Side-chain changes in an antibody Fv against endoribonuclease L-PSP

The target was endoribonuclease L-PSP from the Terrabacteria group: MVAELKSVGPYSLYRWAGDLLFISGQLPINPHTGLLEEGFKDQCARSLSNIQTILEGEGLTLNDIVKLTVLVDDLEDFNEVNEVFEEVFDQPYPSRSTFEAARLPKDALIEIEAIAIKS

The starting Fv, numbered sequentially along each chain, was: VH: QVQLKESGPGILQPSQTLSLTCSFSGFSSSSQNLAASWIRQPSGKGLEWLAHIILIDINTYNPSLKSRLKISKDTSNNQVFLKITSVDTADTATYYCVQKAFAYWGQGTSVTVSS VL: DIVLTQSPGSLAVSLGQRATISCRASESLSSLSENYLHWYQQKPGQPPKLLIYRASNRASGIPDRFSGSGSRTDFTLTINPVEADDVATYYCQQRFRFPYTFGAGTKLEIK

Modelled complex:
């Protein structure tokens, strides 16, 4: 069970399918304040941190991620996604799709979903 | 290539707070990554990981020491900090800061807790 | 915590011979065909130096005579041939799960 994150609508925070763990898109909400982080890089890092919290609750780590889907408000931030990912992930990096969304929930600048595997 | 340098008090007394600073330099123009760990090594002994920081609010601590540790950073000055409260002689060691991938280590700073 | 057990604690090897150092993890370090076990060399008065990352990949500037192998829980560092400059203590480290942990070290000497 993930201690400080939960879904806010008719969807699961995550679901297992065999050895694959599907994690719902994580908004960059600070779990202690309940607010979005300010600035793109902090939002990107917070979304990953929320994913990491979910993984740890299931006995996994960021190293178990096979695929990330990165939804950004403005694709001009693409290089900042790369900078944060280089800070957060060890090689080898997860596979990734990054694209611009017309609008994200709560006017977030980024949302990240993940697929992980139990080995 | 990135260079790291630790600084600390050298000597302190039991019950005091140990404050350590890691200063980063030599960044390429494409990366100013301050993700880091603190490691310590008592003289003639093994290595112990203490804490890891990615961003200001994203920190992980060695559970055996968690209640006494605080890691933080100042991005504008390219520095990472570690505090250890209520020190005793068991905290006597060389303290290293290391870049996230552990490819770059500082030279270490010696800390002695004497009665 | 993941415990790493190194063996032997020390060994003496003649110049030109093969040295083999073992590291066993208390749980698997494997995910997605990668093994998150790393090897370091430490000479007196110096910080550790990364030799091998993710079990078998040599770090930049590390000569071919250092190699790593193994998977899951059982890992080996091989130095072949041993040279005088290799006198040091060698540590394995896991960065699979927090807290990151190290083996107790293996001291290599030339006999």

All structures and outcomes were computed, with each effect derived by comparing predicted interfaces, and nothing was measured.

The first mutant, made from the starting design as the reference, was VH A35Y + VL R54S. VH Ala35, in CDR-H1, lay against target Glu87. VL Arg54, in CDR-L2, hydrogen-bonded to the backbone of target Gln91 and rested on Gln91 and Pro92. Predicted binding went down sharply, and the Fv could no longer be placed reliably. Tyrosine may have crowded the helix bearing Glu87, or serine may have been too short to reach the Gln91 loop.

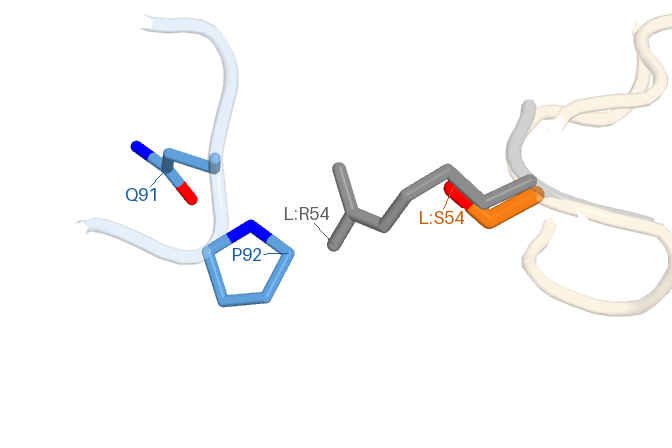
VL R54S near target Gln91 and Pro92, overlaid on the reference pose, with the old side chain gray, the new one orange and the target blue. Only one of the repeated predictions is pictured each time, with dashes for its possible hydrogen bonds; some don't hold up in repeat predictions, and the text doesn't count them.

The second mutant was VH L34V + VH A101H. Leu34, in CDR-H1, only grazed target Glu87, and Ala101, in CDR-H3, had no consistent contact. The pair was computed to be favorable and became the reference. Val34 settled against Glu87, while His101 hydrogen-bonded to the backbone of target Glu86 and Phe89 and leaned on Asp90. VH Lys100 also gained a salt bridge with Glu87. Histidine plausibly supplied a polar group that alanine lacked, suited to exposed backbone at the end of a helix, although neither change was tested alone.

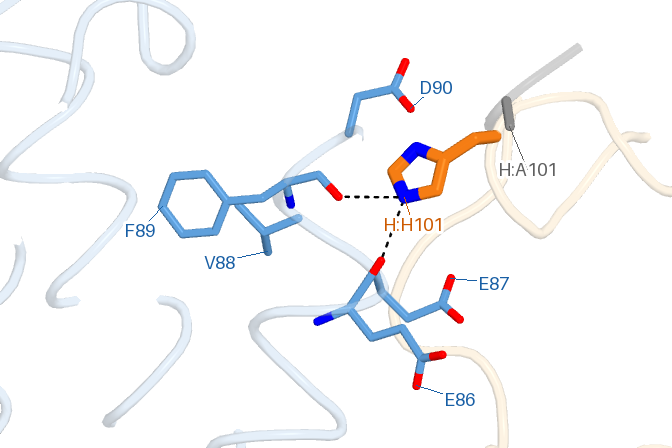
VH A101H with target Glu86, Glu87, Val88, Phe89 and Asp90.

Next came VH S30G + VL L32Y. VH Ser30 touched target Glu83, and VL Leu32, in CDR-L1, covered target Asp64 and the strand residues Val66 and Ile117. Modelled binding suffered badly. Gly30 merely brushed target Lys41, and Tyr32 kept Val66 and Ile117 but lost Asp64. A rigid ring may have fitted this patch less well than an aliphatic chain, and glycine may have loosened CDR-H1.

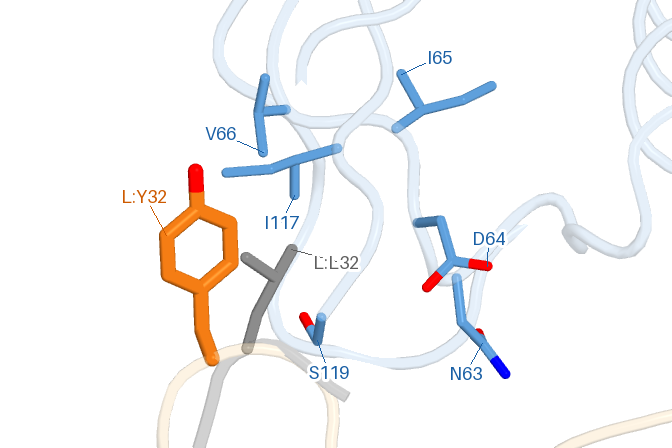
VL L32Y with target Asn63 to Val66, Ile117 and Ser119.

VH S30K on its own replaced the same serine beside target Glu83. By the prediction, it probably left the binder holding the target about as tightly, and it was not kept. Lys30 still lay against Glu83, but no salt bridge appeared. Opposite charges on an exposed surface often gain little, because water already stabilizes both.

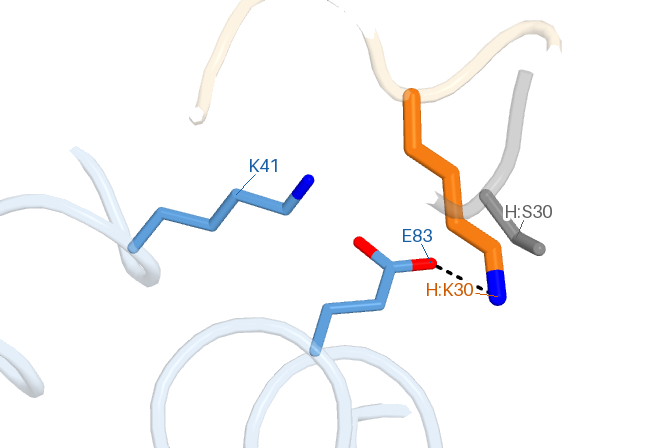
VH S30K with target Lys41 and Glu83.

The following mutant was VH Q32S + VL L32M. VH Gln32 made only glancing contact with target Lys41, while VL Leu32 sat on target Asp64, Val66 and Ile117. This variant was predicted to bind more strongly than the reference and took its place. Ser32 still only skimmed Lys41, but the neighboring VH Asn33 now rested against it. Met32 retained all of leucine's partners. The smaller serine may have let CDR-H1 settle, or the flexible methionine may have followed the hydrophobic surface more closely. The credit could not be divided.

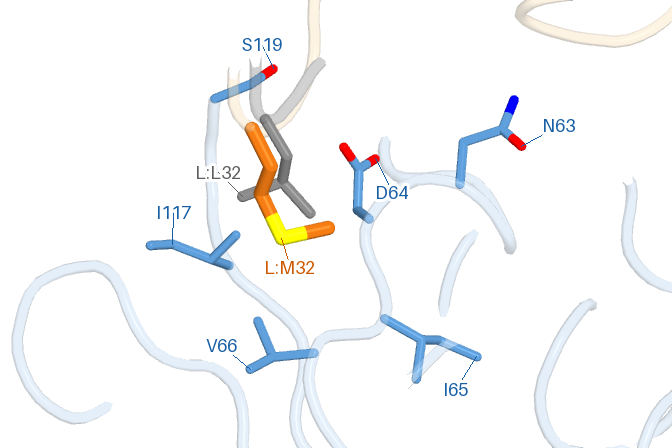
VL L32M with target Asn63 to Val66, Ile117 and Ser119.

In VH I54L + VL S31L, the outgoing VH Ile54 of CDR-H2 touched target Val88. VL Ser31 hydrogen-bonded to target Asp64 and the backbone of Asn63. With these changes the binder was expected to bind far less tightly, and no dependable complex emerged. Leucine has no hydroxyl to offer an aspartate, which made S31L a reasonable suspect, though shifting the side-chain branch at VH 54 could also have spoiled the fit.

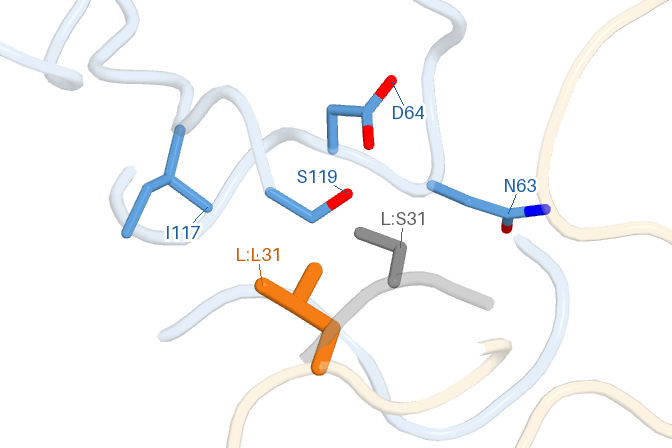
VL S31L with target Asn63, Asp64, Ile117 and Ser119.

VH A35V altered an alanine whose backbone now hydrogen-bonded to target Glu87. Computed binding fell steeply. Val35 pressed against Glu87 without that hydrogen bond. VH Ser30 left target Glu83, VH Ile54 left Val88, and VL Phe96 lost its backbone bond to Asn63. New contacts from VH Ile56 to target Glu37 and Asp42 did not compensate. Such scattered effects suggested that a little extra bulk had shifted the whole Fv, consistent with the earlier result for tyrosine here.

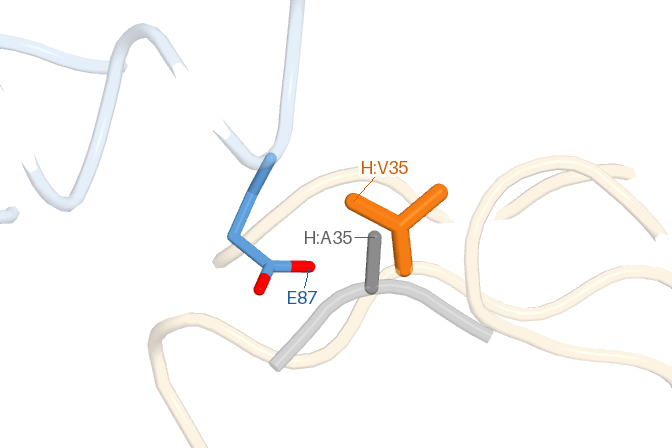
VH A35V with target Glu87.

Another mutant combined VH S32D + VL Y36S. VH Ser32 lay just within reach of target Lys41, and VL Tyr36, in CDR-L1, rested on target Asn63. The prediction was strongly unfavorable, and the binding mode became uncertain. Serine removed the broad ring that had met Asn63, while aspartate added negative charge near a largely acidic surface, despite the nearby lysine. Either could have been responsible.

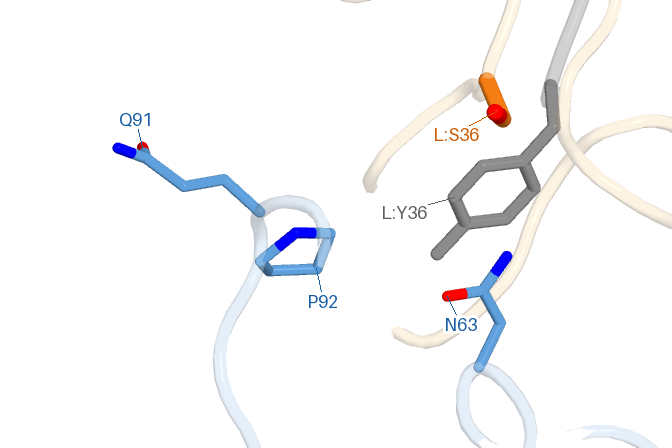
VL Y36S with target Asn63, Gln91 and Pro92.

VH L55T + VL R97D changed both chains again. VH Leu55, in CDR-H2, lay on target Asp42 and Ala45 along a helix. VL Arg97, in CDR-L3, hydrogen-bonded to the backbone of target Gly59 and touched Thr61. Predicted binding suffered severely, with no trustworthy placement of the Fv. Threonine offered less nonpolar surface to the helix, and aspartate could not donate a hydrogen bond to a backbone carbonyl as arginine can. Both losses may have mattered.

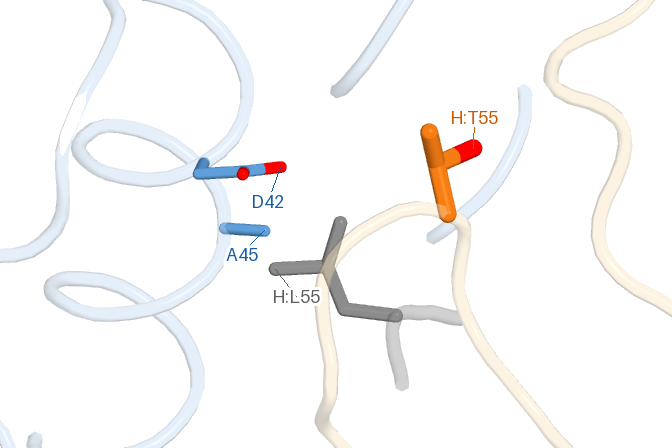
VH L55T with target Asp42 and Ala45, overlaid on the reference pose.

In VH S29N + VL F98S, both original residues were peripheral. VH Ser29 grazed target Glu83, and VL Phe98, in CDR-L3, grazed target Gln52 and Glu56. In the model, the pair left the binder attached much less tightly. Neither new residue held a lasting contact. VH Ser30, Asn33 and Lys100 lost their packing against target Glu83, Lys41 and Glu87, respectively, although VH Asp57 gained a salt bridge with target Arg46. The faint original contacts did not explain so large a drop, so these residues may have supported the shapes of their loops.

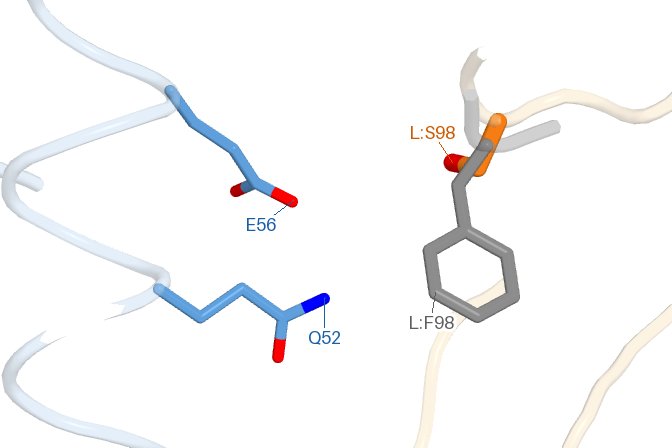
VL F98S with target Gln52 and Glu56.

The mutant VL Y36N + VL F96Y involved Tyr36, which lay on target Asn63, and Phe96 of CDR-L3, whose backbone hydrogen-bonded to target Thr61 and Asn63. It was predicted to show much weaker binding than the reference. Asn36 scarcely reached target Asn63 and Asp90. Tyr96 touched Asn63 and hydrogen-bonded to Asp64, but the backbone bonds were gone. VL Met32 lost target Asp64 and VH Ile54 lost Val88, while VH Ser30 moved from Glu83 to Lys41 and VH Asp57 engaged Asn30 and Arg46. The Fv appeared to have slid into a poorer fit.

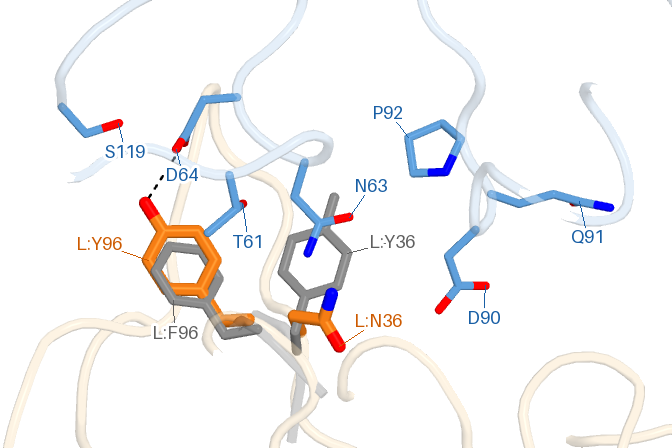
VL F96Y + VL Y36N with target Thr61, Asn63, Asp64, Asp90 to Pro92, and Ser119.

VH H101L + VL E34D came next. VH His101 hydrogen-bonded to the backbone of target Glu86 and Phe89 and lay against Phe89 and Asp90. VL Glu34, in CDR-L1, touched target Pro92. The binder was expected to bind far less tightly, and its position could not be established. Leucine could not reproduce histidine's hydrogen bonds, but alanine had been tolerated there, so ill-placed nonpolar bulk or the shorter reach of Asp34 may also have contributed.

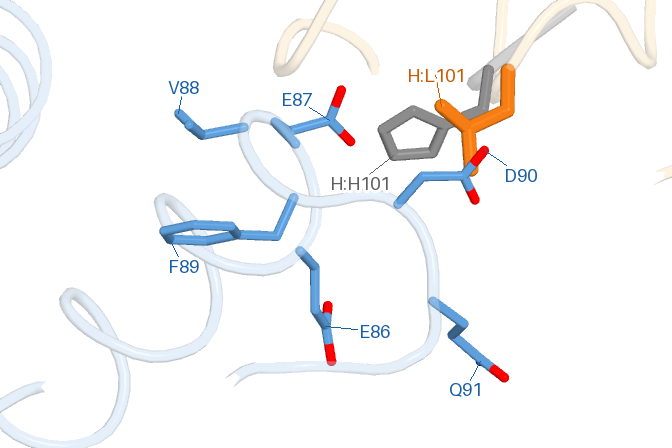
VH H101L with target Glu86 to Gln91, overlaid on the reference pose.

VL S30R replaced a CDR-L1 serine whose backbone hydrogen-bonded to Ser119, the target's last residue. Predicted binding stayed roughly where it was, and the reference was retained. Arg30 found no steady partner, but the backbone of VL Met32 took over the bond to Ser119, and VL Ser31 rested against target Asn63. The loop seemed to have traded one contact for another, with little use for the long side chain.

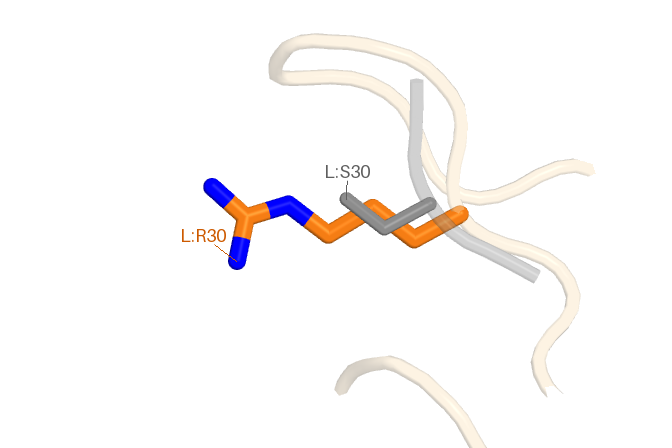
VL S30R, with no target residue near enough to be drawn.

VL F96Y was then made alone, at the phenylalanine whose backbone bonded to target Thr61 and Asn63. The computed effect was favorable, and this mutant became the reference. Tyr96 preserved those bonds, lay against target Thr61, Asn63 and Asp64, and added a hydrogen bond to Asp64. VH Ser30 lost target Glu83, evidently an affordable loss. The hydroxyl probably helped by giving the aspartate a donor while keeping the ring. This result also pointed to Y36N as the damaging change in the earlier pair.

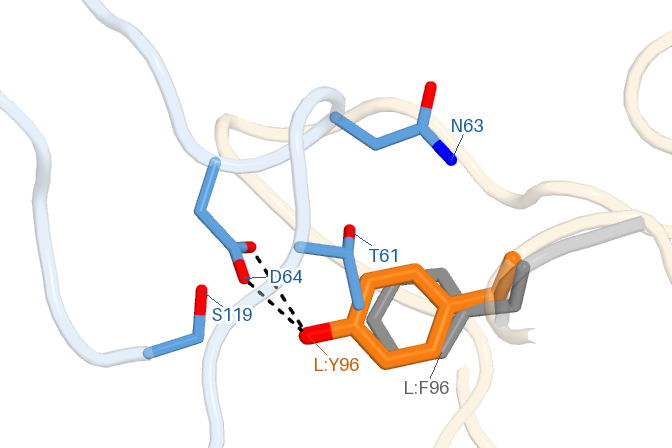
VL F96Y with target Thr61, Asn63, Asp64 and Ser119.

VL E34G + VL Y96D replaced Glu34, which touched target Pro92, and Tyr96, which engaged target Thr61, Asn63 and Asp64. Modelled binding suffered greatly, and no reliable arrangement remained. Asp96 gave up the ring and would have brought a like charge toward Asp64, while glycine left no side chain to meet Pro92. Either was a plausible cause.

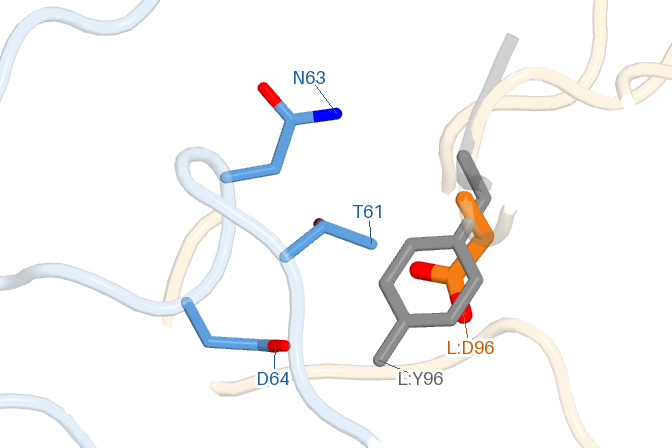
VL Y96D with target Thr61, Asn63 and Asp64.

The best design carried VH Q32S + VH L34V + VH A101H + VL L32M + VL F96Y. Its interface was confidently modelled, and it was predicted to bind far better than the start. Its sequence was: VH: QVQLKESGPGILQPSQTLSLTCSFSGFSSSSSNVAASWIRQPSGKGLEWLAHIILIDINTYNPSLKSRLKISKDTSNNQVFLKITSVDTADTATYYCVQKHFAYWGQGTSVTVSS VL: DIVLTQSPGSLAVSLGQRATISCRASESLSSMSENYLHWYQQKPGQPPKLLIYRASNRASGIPDRFSGSGSRTDFTLTINPVEADDVATYYCQQRYRFPYTFGAGTKLEIK

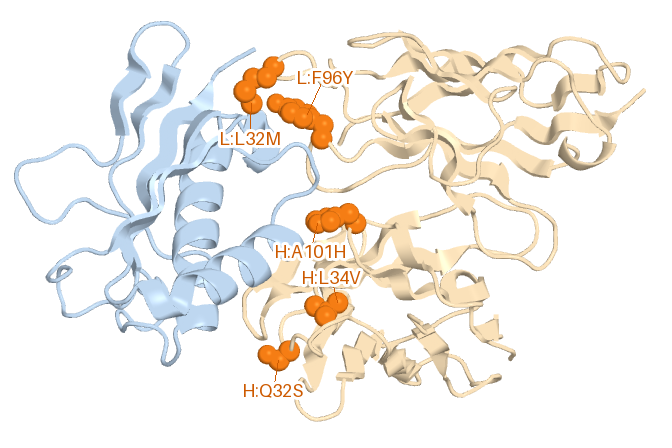
The final complex, with the target pale blue, the binder pale orange and the side chains that differ from the start as orange spheres.

Overall, the predictions favored hydrogen-bond donors and positive charges facing the target's acidic side chains and exposed backbone. Around target Glu86 to Pro92, that meant VH Lys100 for Glu87, VH His101 for the backbone, VL Arg95 for Asp90 and VL Arg54 for Gln91. From target Gly59 to Asp64, it meant VL Arg97 and the hydroxyls of VL Ser31 and Tyr96, with the ring of VL Tyr36 against Asn63. Aliphatic side chains suited the nonpolar patches: VL Met32 on target Val66 and Ile117, VH Ile54 on Val88, and VH Leu55 and Ile58 around Ala45.

The clearest things to avoid were extra bulk at VH 35 and loss of the ring at VL 36. With less certainty, since the changes came in pairs, the predictions disfavored new aspartates near this acidic face, leucine in place of hydrogen-bond donors, tyrosine at VL 32, and shortening of VL Glu34. Adding a positive charge at position 30 of either chain brought no predicted gain.